Mutations in a minibinder against a Pseudomonas lipocalin-like domain-containing protein

The target is a lipocalin-like domain-containing protein from Pseudomonas.

Target sequence: MALVAVLSGIATIYATFHETNPNNPRFIGRWTTDYTYPITNGTFEFKGMTEYFRNGRYNVNGIVFVDGTVEAKPYRLEYSVNGAGSWTADSSLLSFTLADMKSIPKSYVINGTAISPSLVAKFAGPSLPNFSDGLASGASDELKILMINDNEITLEGKDPAGNAFTLQTYRQH

Starting minibinder sequence: MSEEKLEEEIEKLMKAADEGNPGKLEELADLALKIGSDEEFVEFLRKFSSKYPENFIKFLFVLQEKLKS

Structure prediction before any mutation:
Amino acid sequence: MALVAVLSGIATIYATFHETNPNNPRFIGRWTTDYTYPITNGTFEFKGMTEYFRNGRYNVNGIVFVDGTVEAKPYRLEYSVNGAGSWTADSSLLSFTLADMKSIPKSYVINGTAISPSLVAKFAGPSLPNFSDGLASGASDELKILMINDNEITLEGKDPAGNAFTLQTYRQH
Amino acid sequence: MSEEKLEEEIEKLMKAADEGNPGKLEELADLALKIGSDEEFVEFLRKFSSKYPENFIKFLFVLQEKLKS
Repeated sequence: MALVAVLSGIATIYATFHETNPNNPRFIGRWTTDYTYPITNGTFEFKGMTEYFRNGRYNVNGIVFVDGTVEAKPYRLEYSVNGAGSWTADSSLLSFTLADMKSIPKSYVINGTAISPSLVAKFAGPSLPNFSDGLASGASDELKILMINDNEITLEGKDPAGNAFTLQTYRQH
Repeated sequence: MSEEKLEEEIEKLMKAADEGNPGKLEELADLALKIGSDEEFVEFLRKFSSKYPENFIKFLFVLQEKLKS
């Protein structure tokens, strides 16, 4: 669970073990992405930006969409998310942890009917509701670096079911 | 109601709904409307949504129907 696991955040324990300098400086900078993976009867999407700093910190912000069905009725949830944590990378692996996170629900549409905005707003907090089995909130994760150049990074992670998926990120100039 | 009793009640209702007692989500929605904007209620509901994700969606549906009336 790549960025969702990072955004769901019990990152503090892992962060204390990673007082390191990043050793792959090509990551430094701002990178945009738009990736999806399957969840039970639905799809998770993250669309946003990650900024990697030379000091081993990162910021991530963006929008999460969760689409699916329950008892054949469609739903769509939208969150604005902001997170921060630590990272390291060598030539083959990106490792990261999430130290802080905030999610702000923007819209819940259930069976075509929008839930009142004042009720939706009550679900803001330090985590996303977890929509995947077995995912630990705040987990550290390691992604394989399949390709990296000055403008693009292709990473491989695992979804909640353990299946590999790839994501592409593009340098924001 | 104490924080521990509220947590236990929310989990009990979520679990019972998952075990085939659909009226338990009605009870949870009634509790939510009675309690209002209680931060502890929302925190516990968010916690148990990870164990019962479909029941969270069903709960939102029930709650929205009650707010229409």

All structures and changes in binding described here are computer predictions, not measurements.

Trial 1 makes the binder mutation L45I, and predicted binding is stronger. Both side chains sit in the binder's third helix and rest against F123, in a helix of the target, so the difference lies in the surroundings. Binder F41 now also touches F123, and binder R46 gains hydrogen bonds to the backbone of target A121 and K122, while a few contacts along the fourth helix drop away. Isoleucine branches closer to the backbone than leucine, which may settle the third helix more snugly against the target. L45I is carried forward in the running best.

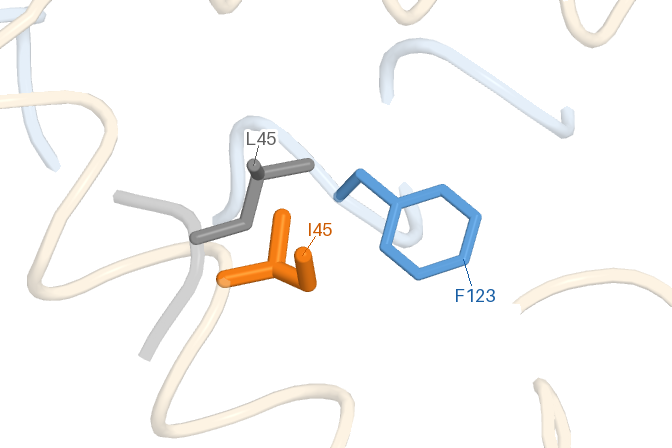
L45I beside target F123, with the old side chain in gray, the new one in orange and target residues in blue. Only one of the repeated predictions is pictured each time, with dashes for its possible hydrogen bonds; the description keeps to bonds found in a majority of the models.

In trial 2, R46I, predicted affinity decreases sharply. In the running best, this third-helix arginine hydrogen bonds to the backbone of target A121 and K122 and lies against F123 and G125. Isoleucine has no side-chain donors and instead meets S127 and P129, further along the target's loop. Binder F41 and I45 also lose their hold on F123, so the arginine probably helps seat the whole helix.

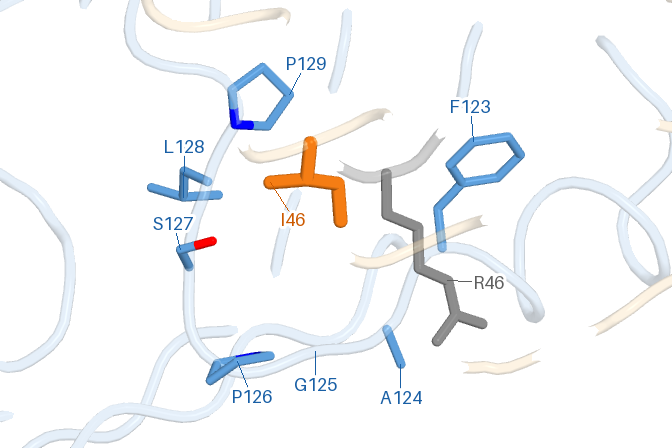
R46I with the target stretch from F123 to P129.

Trial 3 tries L63I in the binder's fourth helix and gives much weaker predicted binding. Leucine reaches both L119 and F123 on the target helix, whereas isoleucine only grazes L119. The two are equally large and similarly hydrophobic, which suggests that this site depends on shape. The swap that helps at position 45 does not transfer here.

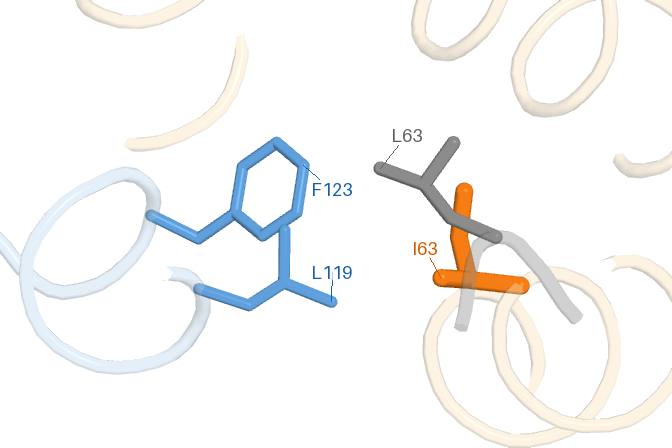
L63I with target L119 and F123.

With S50Q in trial 4, predicted affinity is essentially unchanged. S50, in the third helix, shares a backbone-to-backbone hydrogen bond with target N130. The glutamine variant bonds to the backbone of S127 in the same loop instead. One polar link replaces another, apparently an even trade, and the running best keeps serine.

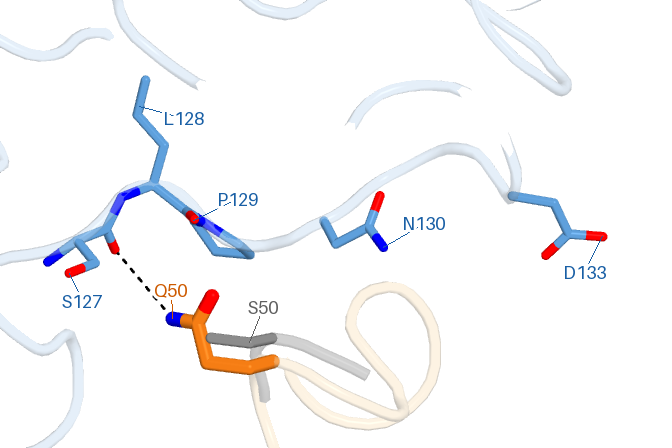
S50Q near target S127, P129 and N130.

Trial 5 introduces F59L, and predicted binding is far weaker. F59, in the fourth helix, is another of the binder residues touching target F123. The model cannot place the leucine variant on the target with confidence, so its contacts are unknown. A plausible reading is that the smaller, non-aromatic side chain leaves a gap beside F123, though it could also disturb the binder's own core.

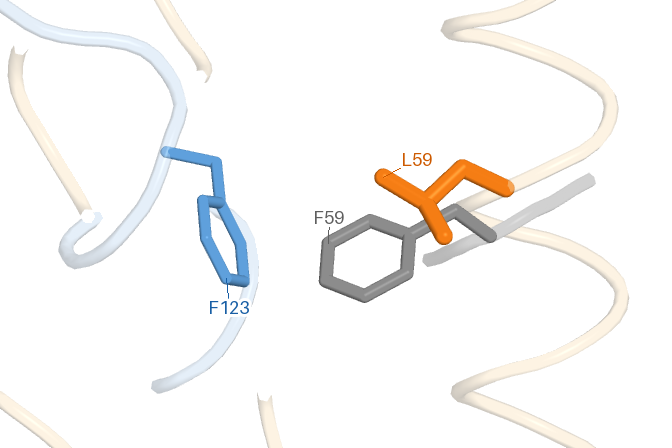
F59L with target F123.

Trial 6, F41H, brings a large decrease in predicted affinity. F41 meets target F123 from the third helix, while histidine makes no consistent contact with the target. Binder A32 picks up a contact with F123, evidently without compensating. Histidine keeps a flat ring but is smaller and more polar, and is likely a poor wall for the hydrophobic pocket the binder forms around F123.

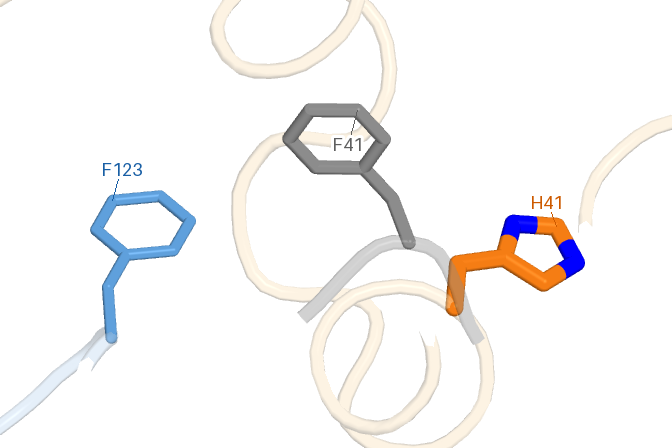
F41H with target F123.

L60K is the mutation in trial 7, and predicted binding becomes much weaker. From the fourth helix, L60 contacts target Y108, I115 and F123, bridging a strand, a loop and a helix. No reliable bound structure emerges for the lysine variant. Placing a charge among these largely nonpolar side chains would strip it of water without offering an acidic partner, which may account for the result.

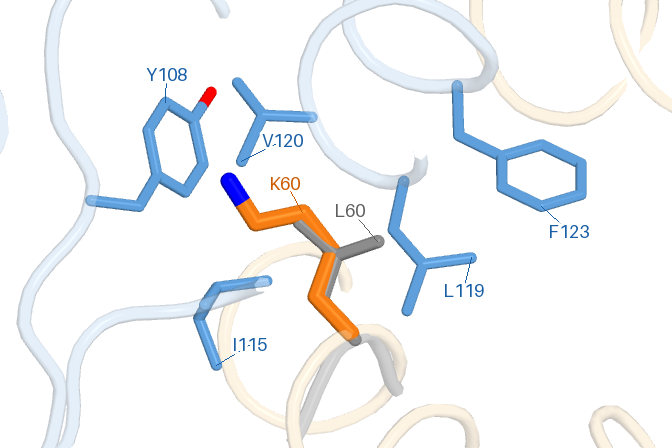
L60K laid onto the earlier design's pose, with target Y108, I115, L119, V120 and F123.

In trial 8, R46E, predicted affinity decreases steeply. Glutamate forms a hydrogen bond to target S127 but gives up the arginine's bonds to A121 and K122 and its contacts with F123 and G125. Binder F41 also comes away from F123. Backbone carbonyls at the end of a helix favor donors and positive charge, so an acidic side chain is probably ill suited to this part of the target.

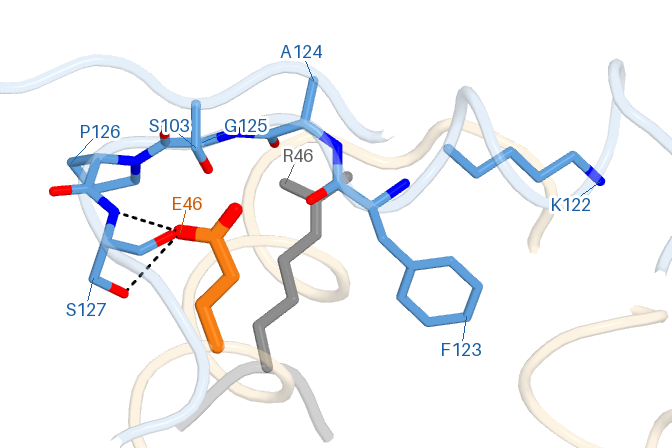
R46E with the target stretch from K122 to S127.

Trial 9 tests R46K, and predicted binding is weaker, though the loss is smaller than with isoleucine or glutamate. Lysine keeps the positive charge and lies along target F123, A124 and G125, much as arginine does. It does not make the hydrogen bonds to A121 and K122. Length and charge seem to preserve part of the interaction, with the rest depending on arginine's broad guanidinium group, which can donate to several carbonyls at once.

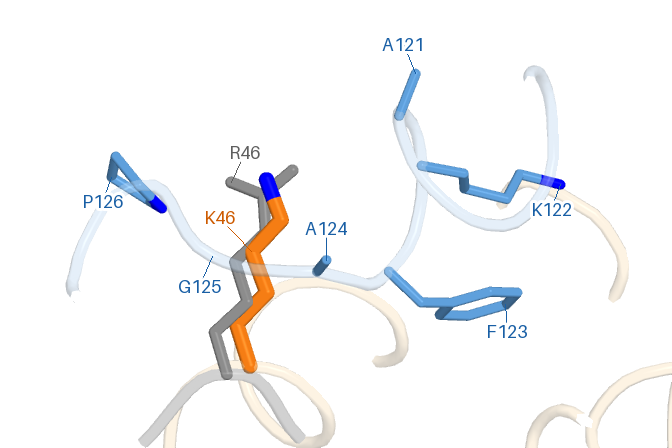
R46K with the target stretch from A121 to P126.

For I57F, in trial 10, predicted affinity decreases greatly. I57 points from the fourth helix into a hydrophobic patch formed by Y75, L77 and I110 on the target's strands. The position of the phenylalanine variant on the target is too uncertain to read contacts from. Since the mutation keeps the side chain nonpolar, the likeliest explanation is that the rigid ring is too bulky for the space.

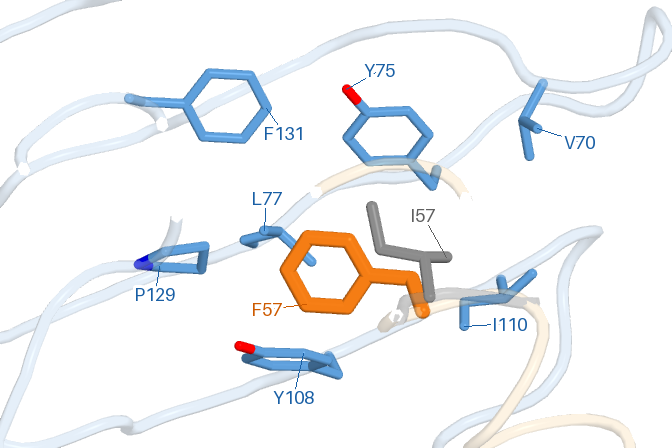
I57F laid onto the earlier design's pose, with target residues including Y75, L77, Y108 and I110.

Trial 11 makes K58L, and predicted affinity increases. K58, in the fourth helix, lies against target V70 and E71 and forms a salt bridge with E71. Leucine touches the same residues without the salt bridge, and binder F61 gains contacts with target K73 and N111. An exposed ion pair is often worth little because water competes for both charges, so nonpolar cover for V70 may be more useful. The running best now carries L45I and K58L.

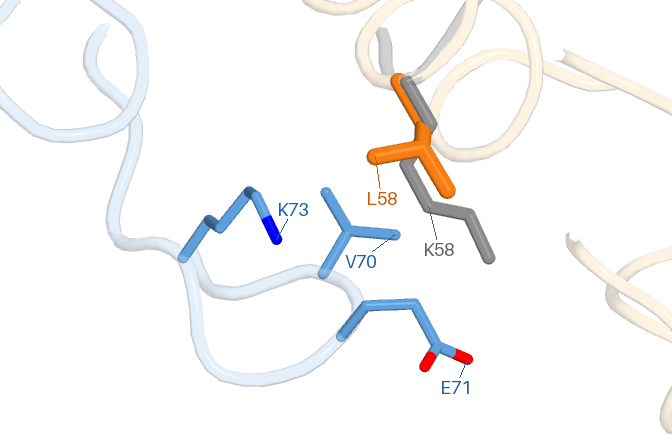
K58L with target V70, E71 and K73.

V42I, in trial 12, leaves predicted binding about the same. Valine and isoleucine both reach from the third helix to target K122, and no other contact changes. The extra carbon appears to find nothing new to cover, and V42 stays.

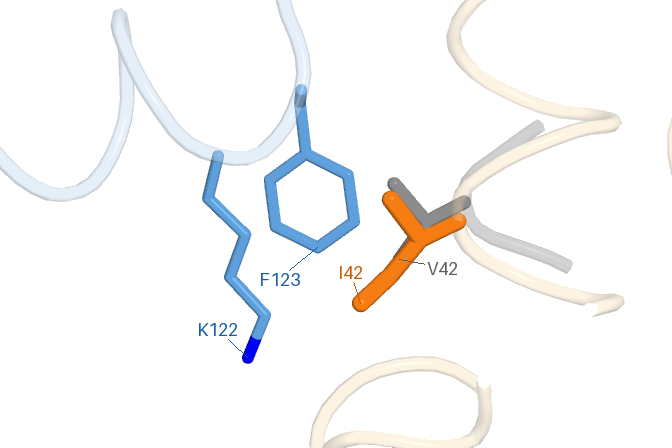
V42I with target K122 and F123.

Trial 13 is S50G, with no clear change in predicted affinity. The hydrogen bond to target N130 survives, as expected for a bond between backbones. Binder R46 gains contact with target A124, while binder S37 loses a hydrogen bond to K122. Together with S50Q, this suggests that the side chain at position 50 matters little. The running best is unchanged.

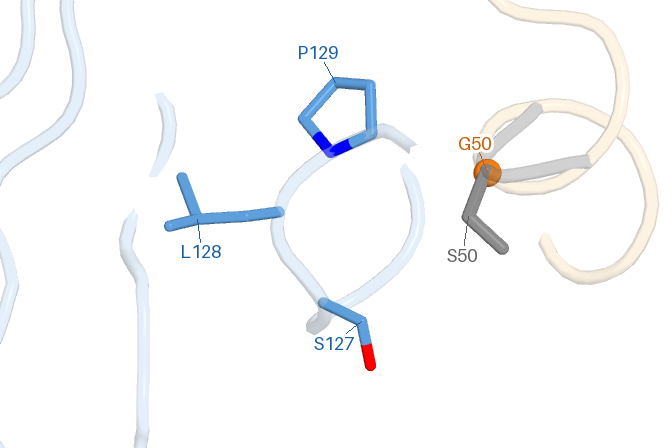
S50G with target S127, L128 and P129.

In trial 14, L58A, predicted binding is weaker. Alanine still touches target V70 but no longer reaches E71. The gain from leucine therefore probably involves more than removing the lysine's charge: the position seems to want a nonpolar side chain large enough to cover both residues. L58 is retained.

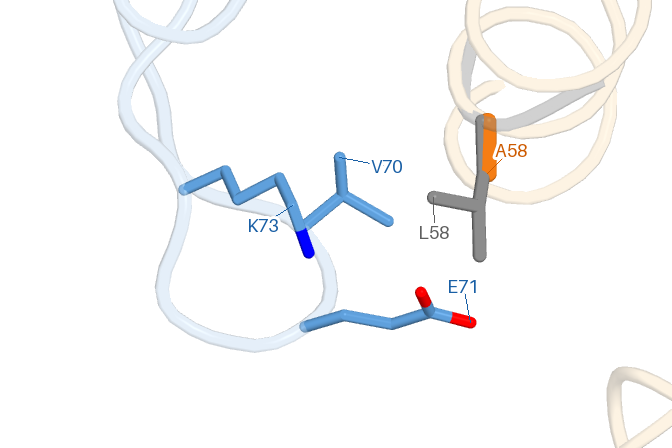
L58A with target V70, E71 and K73.

Trial 15 puts P22R in the binder's second helix, and predicted affinity holds roughly level. Proline touches target E71, and arginine keeps that contact and adds a salt bridge. Binder F61 and E65 gain contacts with target T113, while the bond between binder S50 and target N130 disappears. As at position 58, pairing a charge with E71 shows no clear net advantage, and P22 stays.

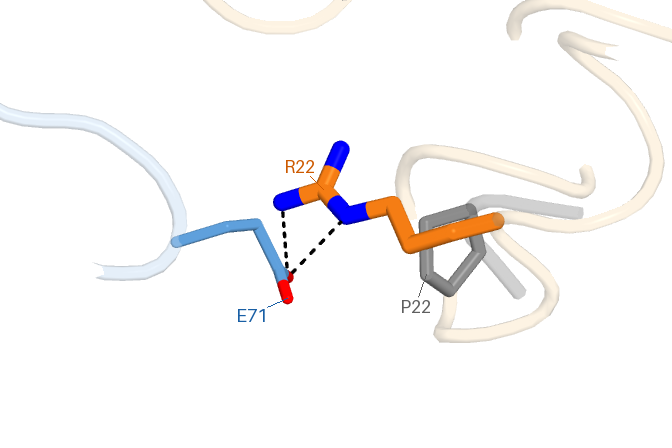
P22R with target E71.

Trial 16, R46M, makes predicted binding much weaker. Methionine is long and flexible enough to touch target F123 and P129, but it cannot donate hydrogen bonds to the backbone of A121 and K122. Binder F41 again loses F123, and binder P53 loses P129. Reach alone appears insufficient here: both nonpolar replacements and the acidic one fare badly, and the positively charged lysine loses least.

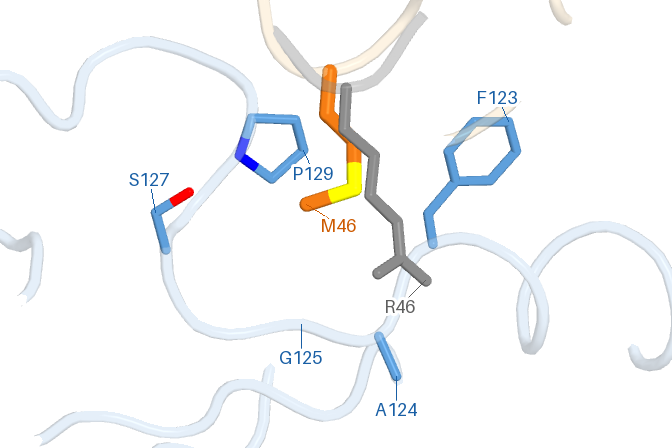
R46M, with the old binder laid onto the new pose, beside target F123, A124, G125, S127 and P129.

In trial 17, E54G, predicted affinity increases. E54, near the start of the fourth helix, lies against target V70 and F131, whereas glycine only brushes V70 and Y75. Binder I57 gains contacts with target Y108 and V109, and binder S50 with S127, while binder P53 and I57 lose F131. Removing a charged side chain from nonpolar surroundings may let the helix settle better on the target's strands, although the contacts do not separate the effects of charge and size. E54G is carried forward.

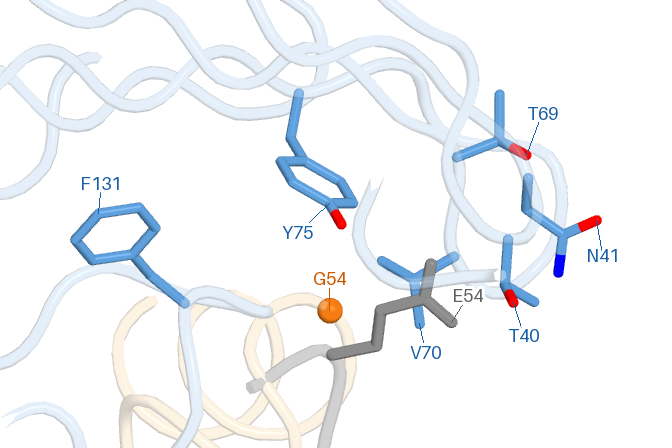
E54G with target residues including N41, V70, Y75 and F131.

The best design overall combines L45I, E54G and K58L. Its predicted binding is much stronger than that of the starting design, and its interface is modelled with confidence.

Final minibinder sequence: MSEEKLEEEIEKLMKAADEGNPGKLEELADLALKIGSDEEFVEFIRKFSSKYPGNFILFLFVLQEKLKS

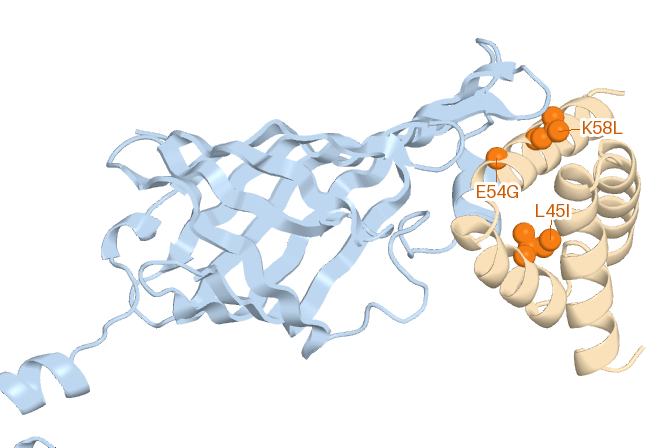
The final complex, with the target in pale blue, the binder in pale orange and the side chains that differ from the start as orange spheres.

The predictions favor a binder that surrounds target F123 with closely fitted hydrophobic side chains: phenylalanine at binder positions 41 and 59, isoleucine at 45, and leucine at 60 and 63. F59 matters even though it shows no direct target contact in the final model. Beside this cluster, they favor arginine at 46, donating hydrogen bonds to the target backbone at A121, K122 and A124. Against the target's strands, they favor isoleucine at 57 for the patch around Y75, L77 and I110, leucine at 58 over V70 and E71, and glycine over glutamate at 54.

Binder positions 22, 42 and 50 tolerate the substitutions tried, and salt bridges to target E71 bring no evident predicted gain. The changes to avoid, according to the predictions, are replacing R46, putting polar or charged groups at 41 or 60, shrinking 58 or 59, enlarging 57 to an aromatic ring, and moving the branch point at 63.